# Side-chain replacements in a nanobody against a ribosomal protein acetyltransferase

## Target and site

The target is ribosomal protein S18-alanine N-acetyltransferase from Acidobacteriota, possibly a single domain of it. Enzymes of this family acetylate the N-terminal alanine of ribosomal protein S18.

Target sequence: MKIRQFSTEDVNSLLAIQVKCPAAAGWLDSDYVRLAGYPGGMILVAELETMDPPKVLGFAAFHRVIDEADLGNIAVDPAHQRQGIGRALLREARRRLQAAGAKRVFLEVRESNHSALQLYYSLGFGLQTRRKEYYRDPVEDALVLCWELFPPADLPATPL

The binder is a 117-residue nanobody, numbered sequentially along the chain shown.

Starting binder sequence: QVQLQESGGGLVEAGGSLRLSCLGSGLITLFREVGWFRQAPGKEREFVASIKVFFGKTNYADSVKGRFTISRDNAKNTVYLQMSSLKPEDTAVYYCAGDNVGLYSVWGQGTQVTVSS

Structure prediction before any mutation:
Amino acid sequence: MKIRQFSTEDVNSLLAIQVKCPAAAGWLDSDYVRLAGYPGGMILVAELETMDPPKVLGFAAFHRVIDEADLGNIAVDPAHQRQGIGRALLREARRRLQAAGAKRVFLEVRESNHSALQLYYSLGFGLQTRRKEYYRDPVEDALVLCWELFPPADLPATPL
Amino acid sequence: QVQLQESGGGLVEAGGSLRLSCLGSGLITLFREVGWFRQAPGKEREFVASIKVFFGKTNYADSVKGRFTISRDNAKNTVYLQMSSLKPEDTAVYYCAGDNVGLYSVWGQGTQVTVSS
Repeated sequence: MKIRQFSTEDVNSLLAIQVKCPAAAGWLDSDYVRLAGYPGGMILVAELETMDPPKVLGFAAFHRVIDEADLGNIAVDPAHQRQGIGRALLREARRRLQAAGAKRVFLEVRESNHSALQLYYSLGFGLQTRRKEYYRDPVEDALVLCWELFPPADLPATPL
Repeated sequence: QVQLQESGGGLVEAGGSLRLSCLGSGLITLFREVGWFRQAPGKEREFVASIKVFFGKTNYADSVKGRFTISRDNAKNTVYLQMSSLKPEDTAVYYCAGDNVGLYSVWGQGTQVTVSS
């Protein structure tokens, strides 16, 4: 499995995965293209390169402004979920965002989305705040999570 | 630091329409999200609508859904609130605010909207 930058040829593959994932944001093809053209835009694609042609398994889309980034959309093909693809996308995103100068990554997530919350917390996201009735259909609060990309270097490594 | 300035407030009859503008002194794409809030005399400030500046996702309070539309023009550094089917209870000072870190940290001065019955 390879994680690479999005190209415009990927749009139909991303839309095909998005429609299978109810928790993903409902972006249009033009949203992906516009984000990819913005200097702070970053879309990563997870690809099974051992297939011919290579198969897109998932993606994650970010927008960085100065030292902060927002995770705008993420999805993994349901046929390949729970194989660490979401985790791999986010770890590579962290590496690239750090290199670009980002210090923090933010996201919103439905409080009922327990599988996504488990993934995000396991990576080191922490709860930042709650946005009451942020989501619709159904109405639900969003949890705003923050991922500190440069934690203090002197944190204890082991229990005393 | 991007500053925000509201305009387009005024007096309008019930059932009428008004468009508010929120102009950034710099790139509004420095915010994750821009929101409109309102405060009537003697009441707490309440959420009206928000938009993720780059991604375009919108949210609305139930009291305005179907009547108000938030939009943005990133090239003009402006967020709009199109208000239609206005009611006397929409009378308030309207504020735009920019969200950097899950908190609305930058606020405009406000613009008065008055809806006569």

The site combines a nonpolar patch with many charges. Target Trp27 (loop), Leu35 (helix) and His63 (strand) lie near target Tyr38, while Glu68, Asp70, Glu108 and Arg131 supply charge. In the starting design, binder Phe54 and Phe55 of CDR2 cover the nonpolar patch. Binder Arg32 and Lys52 pair with target acids, and binder Glu33 and Asp99 pair with target Arg131.

Neither structures nor outcomes are measured: every effect reported here rests on how a structure prediction model scores the interface. The starting design is the first running best.

## 1. F54I and Y104M

The mutant combines F54I in CDR2 with Y104M in CDR3, and the pair is computed to be favorable, so it becomes the running best. Phe54 lies against target Leu35, Tyr38 and His63; Ile54 keeps only the last two. Tyr104 rests on target Arg131, whereas Met104 has no lasting contact. Phe55 gains Leu71, but Asp99 loses its salt bridge with Arg131. Isoleucine preserves nonpolar character at position 54, yet these contacts do not explain the gain.

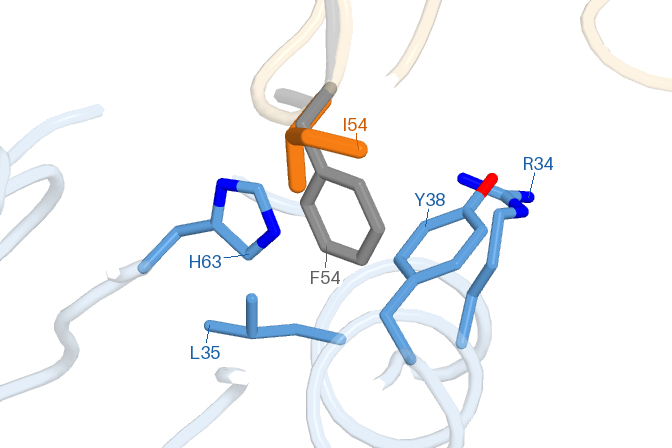
Close-up of F54I, with the old side chain gray, the new one orange, and target Arg34, Leu35, Tyr38 and His63 blue. Only one of the repeated predictions is pictured each time, with dashes for its possible hydrogen bonds; the discussion ignores those that don't recur across predictions.

## 2. F55Y and G102M

This mutant carries F55Y in CDR2 and G102M in CDR3. Together they are predicted to be severely damaging, and the running best stands. Phe55 lies among target Trp27, Leu35, Phe62, His63, Asp70, Leu71 and Gly72, while Gly102 only grazes Glu68. Neither new side chain can be placed with confidence, so there are no new contacts to compare. Tyrosine's added hydroxyl may suit this largely nonpolar pocket poorly, but the mutant does not separate the two replacements.

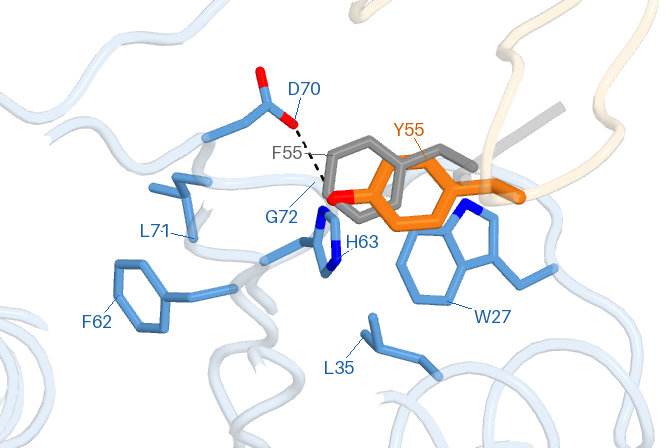
Close-up of F55Y, with target Trp27, Leu35, Phe62, His63, Asp70, Leu71 and Gly72.

## 3. G56P and N100R

G56P in CDR2 is paired with N100R in CDR3. Predicted affinity rises, and both replacements are carried forward. Gly56 makes no lasting contact, but Pro56 lies against target Trp27 and Asp31. Asn100 merely grazes target Glu68; Arg100 forms a salt bridge with it. Opposite charges plausibly help at position 100, though the share owed to each replacement is unknown.

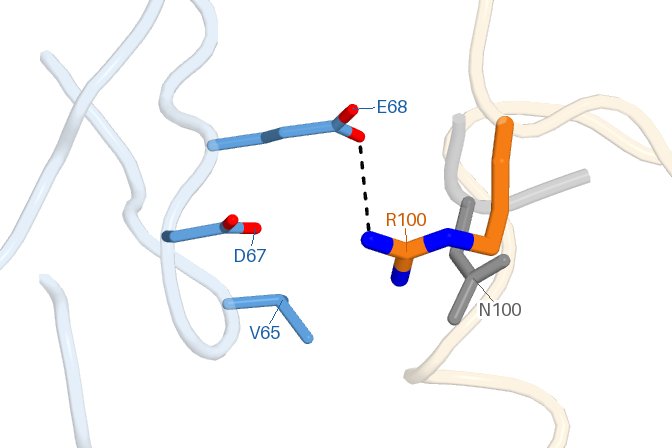
Close-up of N100R, with target Val65, Asp67 and Glu68.

## 4. S50P and R100A

With S50P in CDR2 and R100A in CDR3, predicted affinity falls sharply, and the running best is kept. Ser50 lightly touches target Arg131, and Pro50 loses even that. Arg100 gives up its salt bridge with Glu68, leaving Ala100 only a glancing contact. Alanine has no charge to offer the acid, which may contribute, but the effect of S50P cannot be separated here.

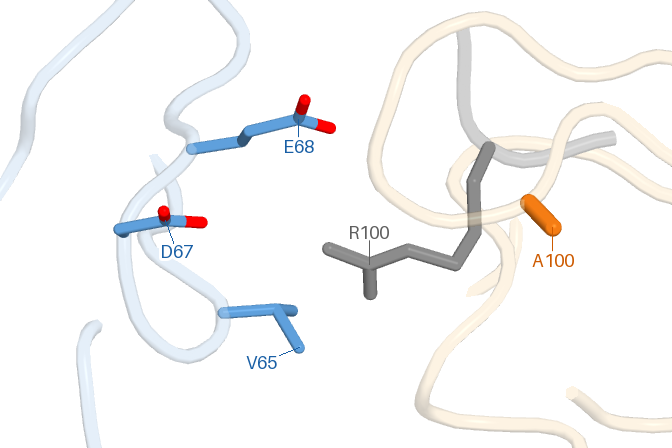
Close-up of R100A, with target Val65, Asp67 and Glu68.

## 5. P56S and R100K

P56S and R100K, in CDR2 and CDR3, are computed to be unfavorable as a pair and are not adopted. Pro56 gives up Trp27 and Asp31, and Ser56 finds no lasting partner. Lys100 keeps the salt bridge with Glu68 and also lies against it, so a missing charge does not account for the fall. Elsewhere, binder Asn74 gains a hydrogen bond to target Tyr38, while Phe55 loses Phe62. The lost nonpolar contact at position 56 may matter more.

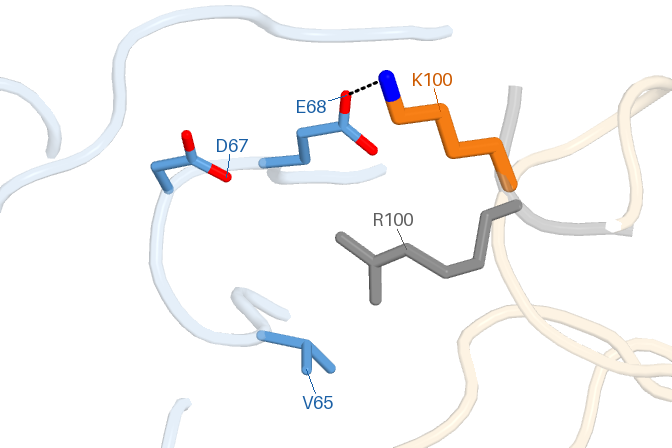
Close-up of R100K, with target Val65, Asp67 and Glu68.

## 6. S50P and P56D

Here two CDR2 residues change, S50P and P56D, and the combination is predicted to be highly damaging; the running best remains in place. Pro50 still grazes Arg131, as Ser50 does. Pro56 leaves Trp27 and Asp31, and Asp56 only brushes target Arg34. Binder Lys57 moves from Tyr134 to Trp27 and a salt bridge with Asp31, while the Asn59 side chain trades packing on Tyr134 for a hydrogen bond to that residue's backbone. An acid near target Asp31 is probably unwelcome, but S50P may share the blame.

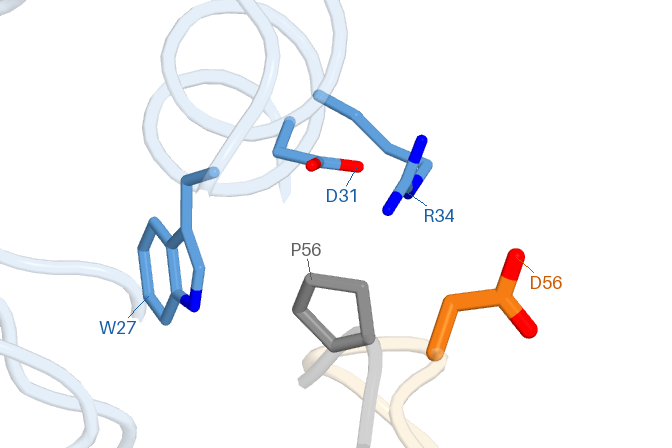
Close-up of P56D, with target Trp27, Asp31 and Arg34.

## 7. L30R and M104Y

The mutant joins L30R in CDR1 to M104Y in CDR3, which restores the starting tyrosine. It is predicted to be advantageous and becomes the running best. Leu30 grazes target Val65, whereas Arg30 lies against Ile66. Met104 has no lasting contact; Tyr104 lightly touches Arg131. Binder Glu33 gains a hydrogen bond and packing with target Tyr134, Lys57 reaches Tyr135, and Lys52 no longer sits close to the like-charged Arg131. Arginine's greater length may help it reach Ile66, but the gain belongs to the pair.

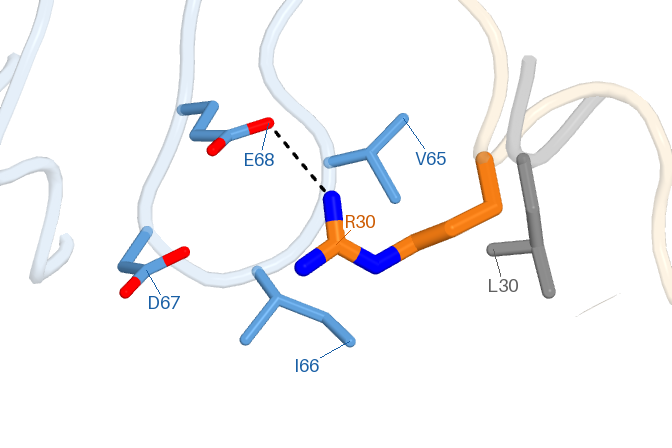
Close-up of L30R, with target Val65, Ile66, Asp67 and Glu68.

## 8. I54L and F55L

Two neighboring CDR2 residues both become leucine, I54L and F55L. The change is computed to be unfavorable, so neither is kept. Leu54 holds His63 but loses Tyr38. Leu55 retains Trp27, Leu35, Asp70 and Gly72 but gives up Phe62, His63 and Leu71, and Lys57 loses Tyr135. Leucine is nonpolar but smaller than phenylalanine, which may explain the thinner coverage at position 55.

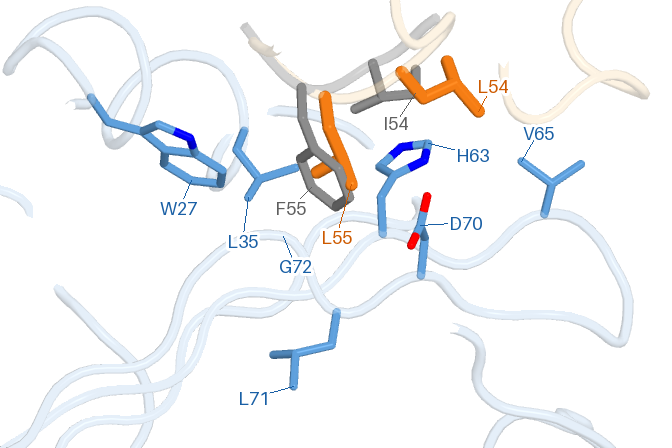
Close-up of F55L and I54L, with target Trp27, Leu35, His63, Val65, Asp70, Leu71 and Gly72.

## 9. R32Y and I54E

R32Y in CDR1 accompanies I54E in CDR2, and predicted affinity falls steeply. The running best is unchanged. Arg32 bridges to target Asp70 and Glu108 and lies against Asp70 and Phe106, although Arg131 is a nearby like charge. Ile54 covers Tyr38 and His63. Neither replacement has a confidently modelled position. Losing a positive charge beside two acids is a plausible cause, as is placing a charge where a nonpolar side chain sat.

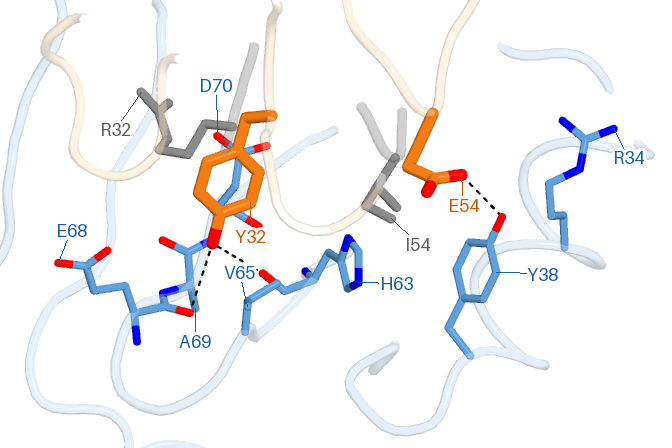
Close-up of R32Y and I54E, with target Arg34, Tyr38, His63, Val65, Glu68, Ala69 and Asp70.

## 10. T29L and P56H

T29L in CDR1 and P56H in CDR2 are together predicted to be strongly damaging, and the running best holds. Thr29 rests on target Tyr38; Leu29 only skims Val65. Pro56 again surrenders Trp27 and Asp31, with His56 just touching Arg34, and Lys57 loses Tyr135. Lost contact at both positions may contribute, in unknown proportion.

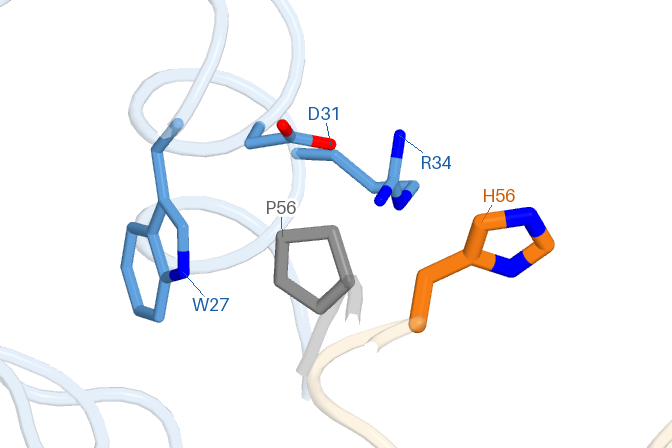
Close-up of P56H, with target Trp27, Asp31 and Arg34.

## 11. V101Y

A single CDR3 replacement, V101Y, is computed to be favorable and is carried forward. Val101 lies against target Phe106. Tyr101 instead covers Glu68 and Arg104, and its backbone hydrogen-bonds to Glu68 and Gln128. The Gly102 backbone gains a hydrogen bond to Arg131, and Leu103 reaches Gln128, though binder Asp62 now sits close to the like-charged Glu133. The larger tyrosine probably offers more contact surface; the new hydrogen bonds come from the loop's backbone, not its hydroxyl.

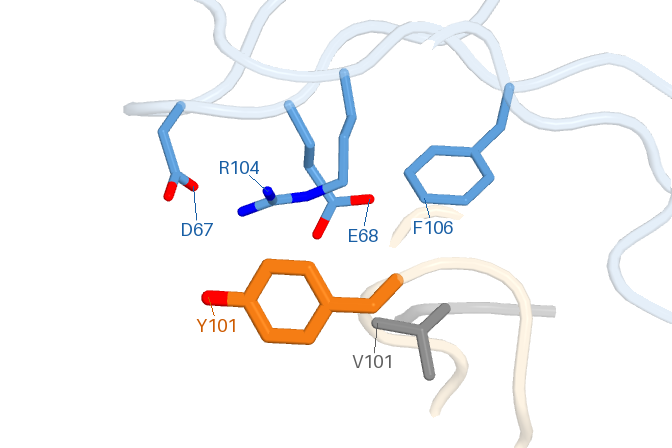
Close-up of V101Y, with target Asp67, Glu68, Arg104 and Phe106.

## 12. D99A

D99A, alone in CDR3, is predicted to be damaging, and Asp99 stays. It pairs with target Arg131 despite the like charge of nearby Glu108, while Ala99 has no lasting contact. Binder Arg32 also loses Phe106, and Glu33 loses its hydrogen bond and packing with Tyr134. Removing a negative charge beside Arg131 is the likely cause.

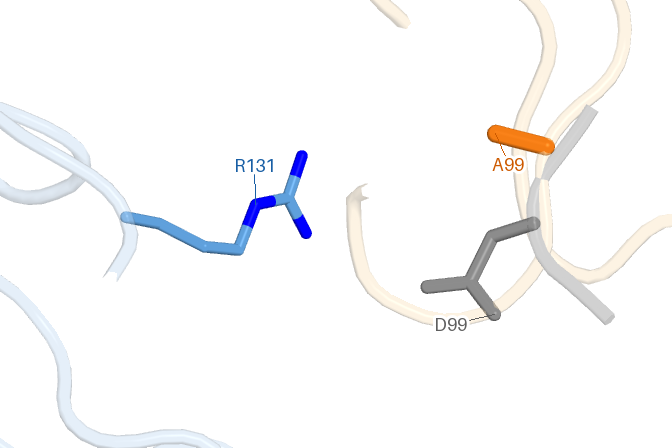
Close-up of D99A, with target Arg131.

## 13. F55G and Y101T

F55G in CDR2 and Y101T in CDR3 are predicted to be tolerated: the mutant scores about level with the running best, but it is not adopted. Gly55 only grazes Trp27 and Asp31, abandoning most of phenylalanine's contacts. Thr101 keeps the backbone hydrogen bond to Gln128, loses the one to Glu68, and returns to Phe106. Thr29 gains Tyr38, Ile54 gains Trp27, and Pro56 exchanges Asp31 for Gly26, while Leu103 loses Gln128. These shifts do not clearly explain why so large a loss at position 55 costs so little.

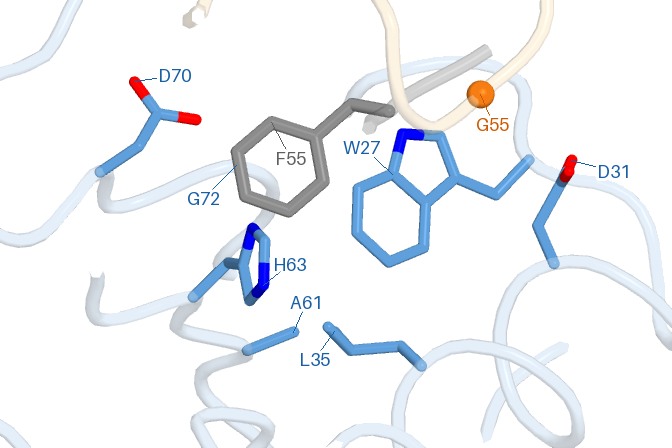
Close-up of F55G, with target Trp27, Asp31, Leu35, Ala61, His63, Asp70 and Gly72.

## 14. G102H and Y104E

With G102H and Y104E, both in CDR3, predicted affinity falls, and the running best stays. Gly102 loses its backbone hydrogen bond to Arg131, and His102 lies against Arg104 instead. Tyr104 rests on Arg131, but Glu104 makes no lasting contact despite its opposite charge. Lys52 returns close to Arg131, Arg32 loses Phe106, and Glu33 loses Tyr134. Weaker engagement of Arg131 may underlie the fall, without singling out either replacement.

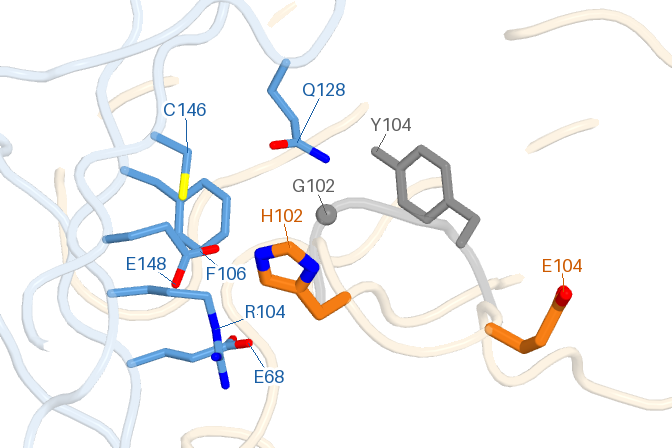
Close-up of G102H and Y104E, the old binder laid onto the new pose, with target Glu68, Arg104, Phe106, Gln128, Cys146 and Glu148.

## 15. F55H

F55H stands alone in CDR2 and is computed to be highly unfavorable; Phe55 is retained. His55 hydrogen-bonds to Trp27 and lies against Trp27 and Asp31, but it gives up Leu35, Phe62, His63, Asp70, Leu71 and Gly72. Arg32 loses its packing on Asp70, and Pro56 loses both its partners. Histidine is smaller and more polar than phenylalanine, so it probably suits this pocket less well.

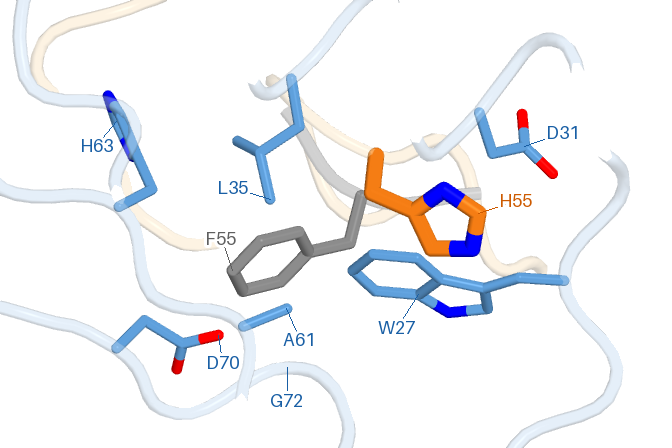
Close-up of F55H, with target Trp27, Asp31, Leu35, Ala61, His63, Asp70 and Gly72.

## The final design

The overall best is the V101Y mutant, which differs from the starting design by L30R, F54I, G56P, N100R and V101Y. It is predicted to be far better than the start, with a confidently modelled interface.

Final binder sequence: QVQLQESGGGLVEAGGSLRLSCLGSGLITRFREVGWFRQAPGKEREFVASIKVIFPKTNYADSVKGRFTISRDNAKNTVYLQMSSLKPEDTAVYYCAGDRYGLYSVWGQGTQVTVSS

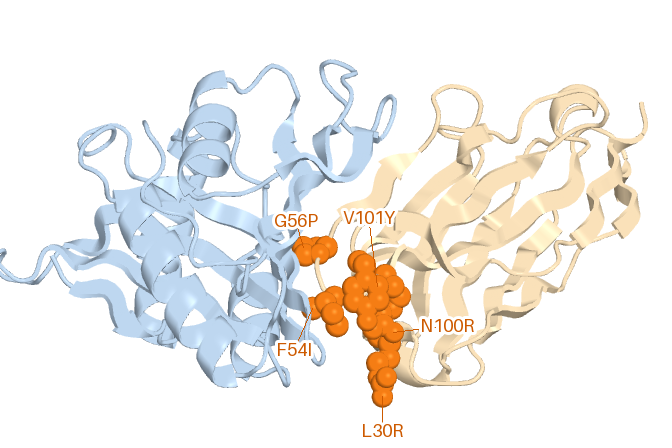
The whole final complex, with the target pale blue, the binder pale orange, and side chains that differ from the start shown as orange spheres.

## What this target wants from a binder

The predictions favor a nonpolar CDR2 surface against target Trp27, Leu35, Tyr38 and His63. Phenylalanine is the best-supported choice at position 55: histidine alone is strongly unfavorable, and tyrosine and leucine each appear in losing pairs. Glycine, however, is tolerated alongside Y101T, so filling the pocket is not an absolute need. Isoleucine serves at position 54, where leucine and glutamate occur only in losing pairs. Proline suits position 56; serine, aspartate and histidine all accompany losses there, though never alone.

Charge should mirror the target. Asp99 opposite Arg131 has direct support from D99A, although the first mutant improves even without that salt bridge. Arginine is favored at position 100, facing Glu68; lysine can make the same pairing, but its mutant still falls. Arg32, near Asp70 and Glu108, looks worth keeping, on less certain evidence.

In CDR3, tyrosine at position 101 is supported by its own single replacement. Gly102 is best left alone, since methionine and histidine both appear in losing pairs. Position 104 is ambiguous: tyrosine and methionine each feature in improved mutants, while glutamate features in a loss. Arg30 arrives in a favorable pair, so its own share is unproven. Proline at position 50 is best avoided, as both mutants containing it fall sharply, though each also changes another residue.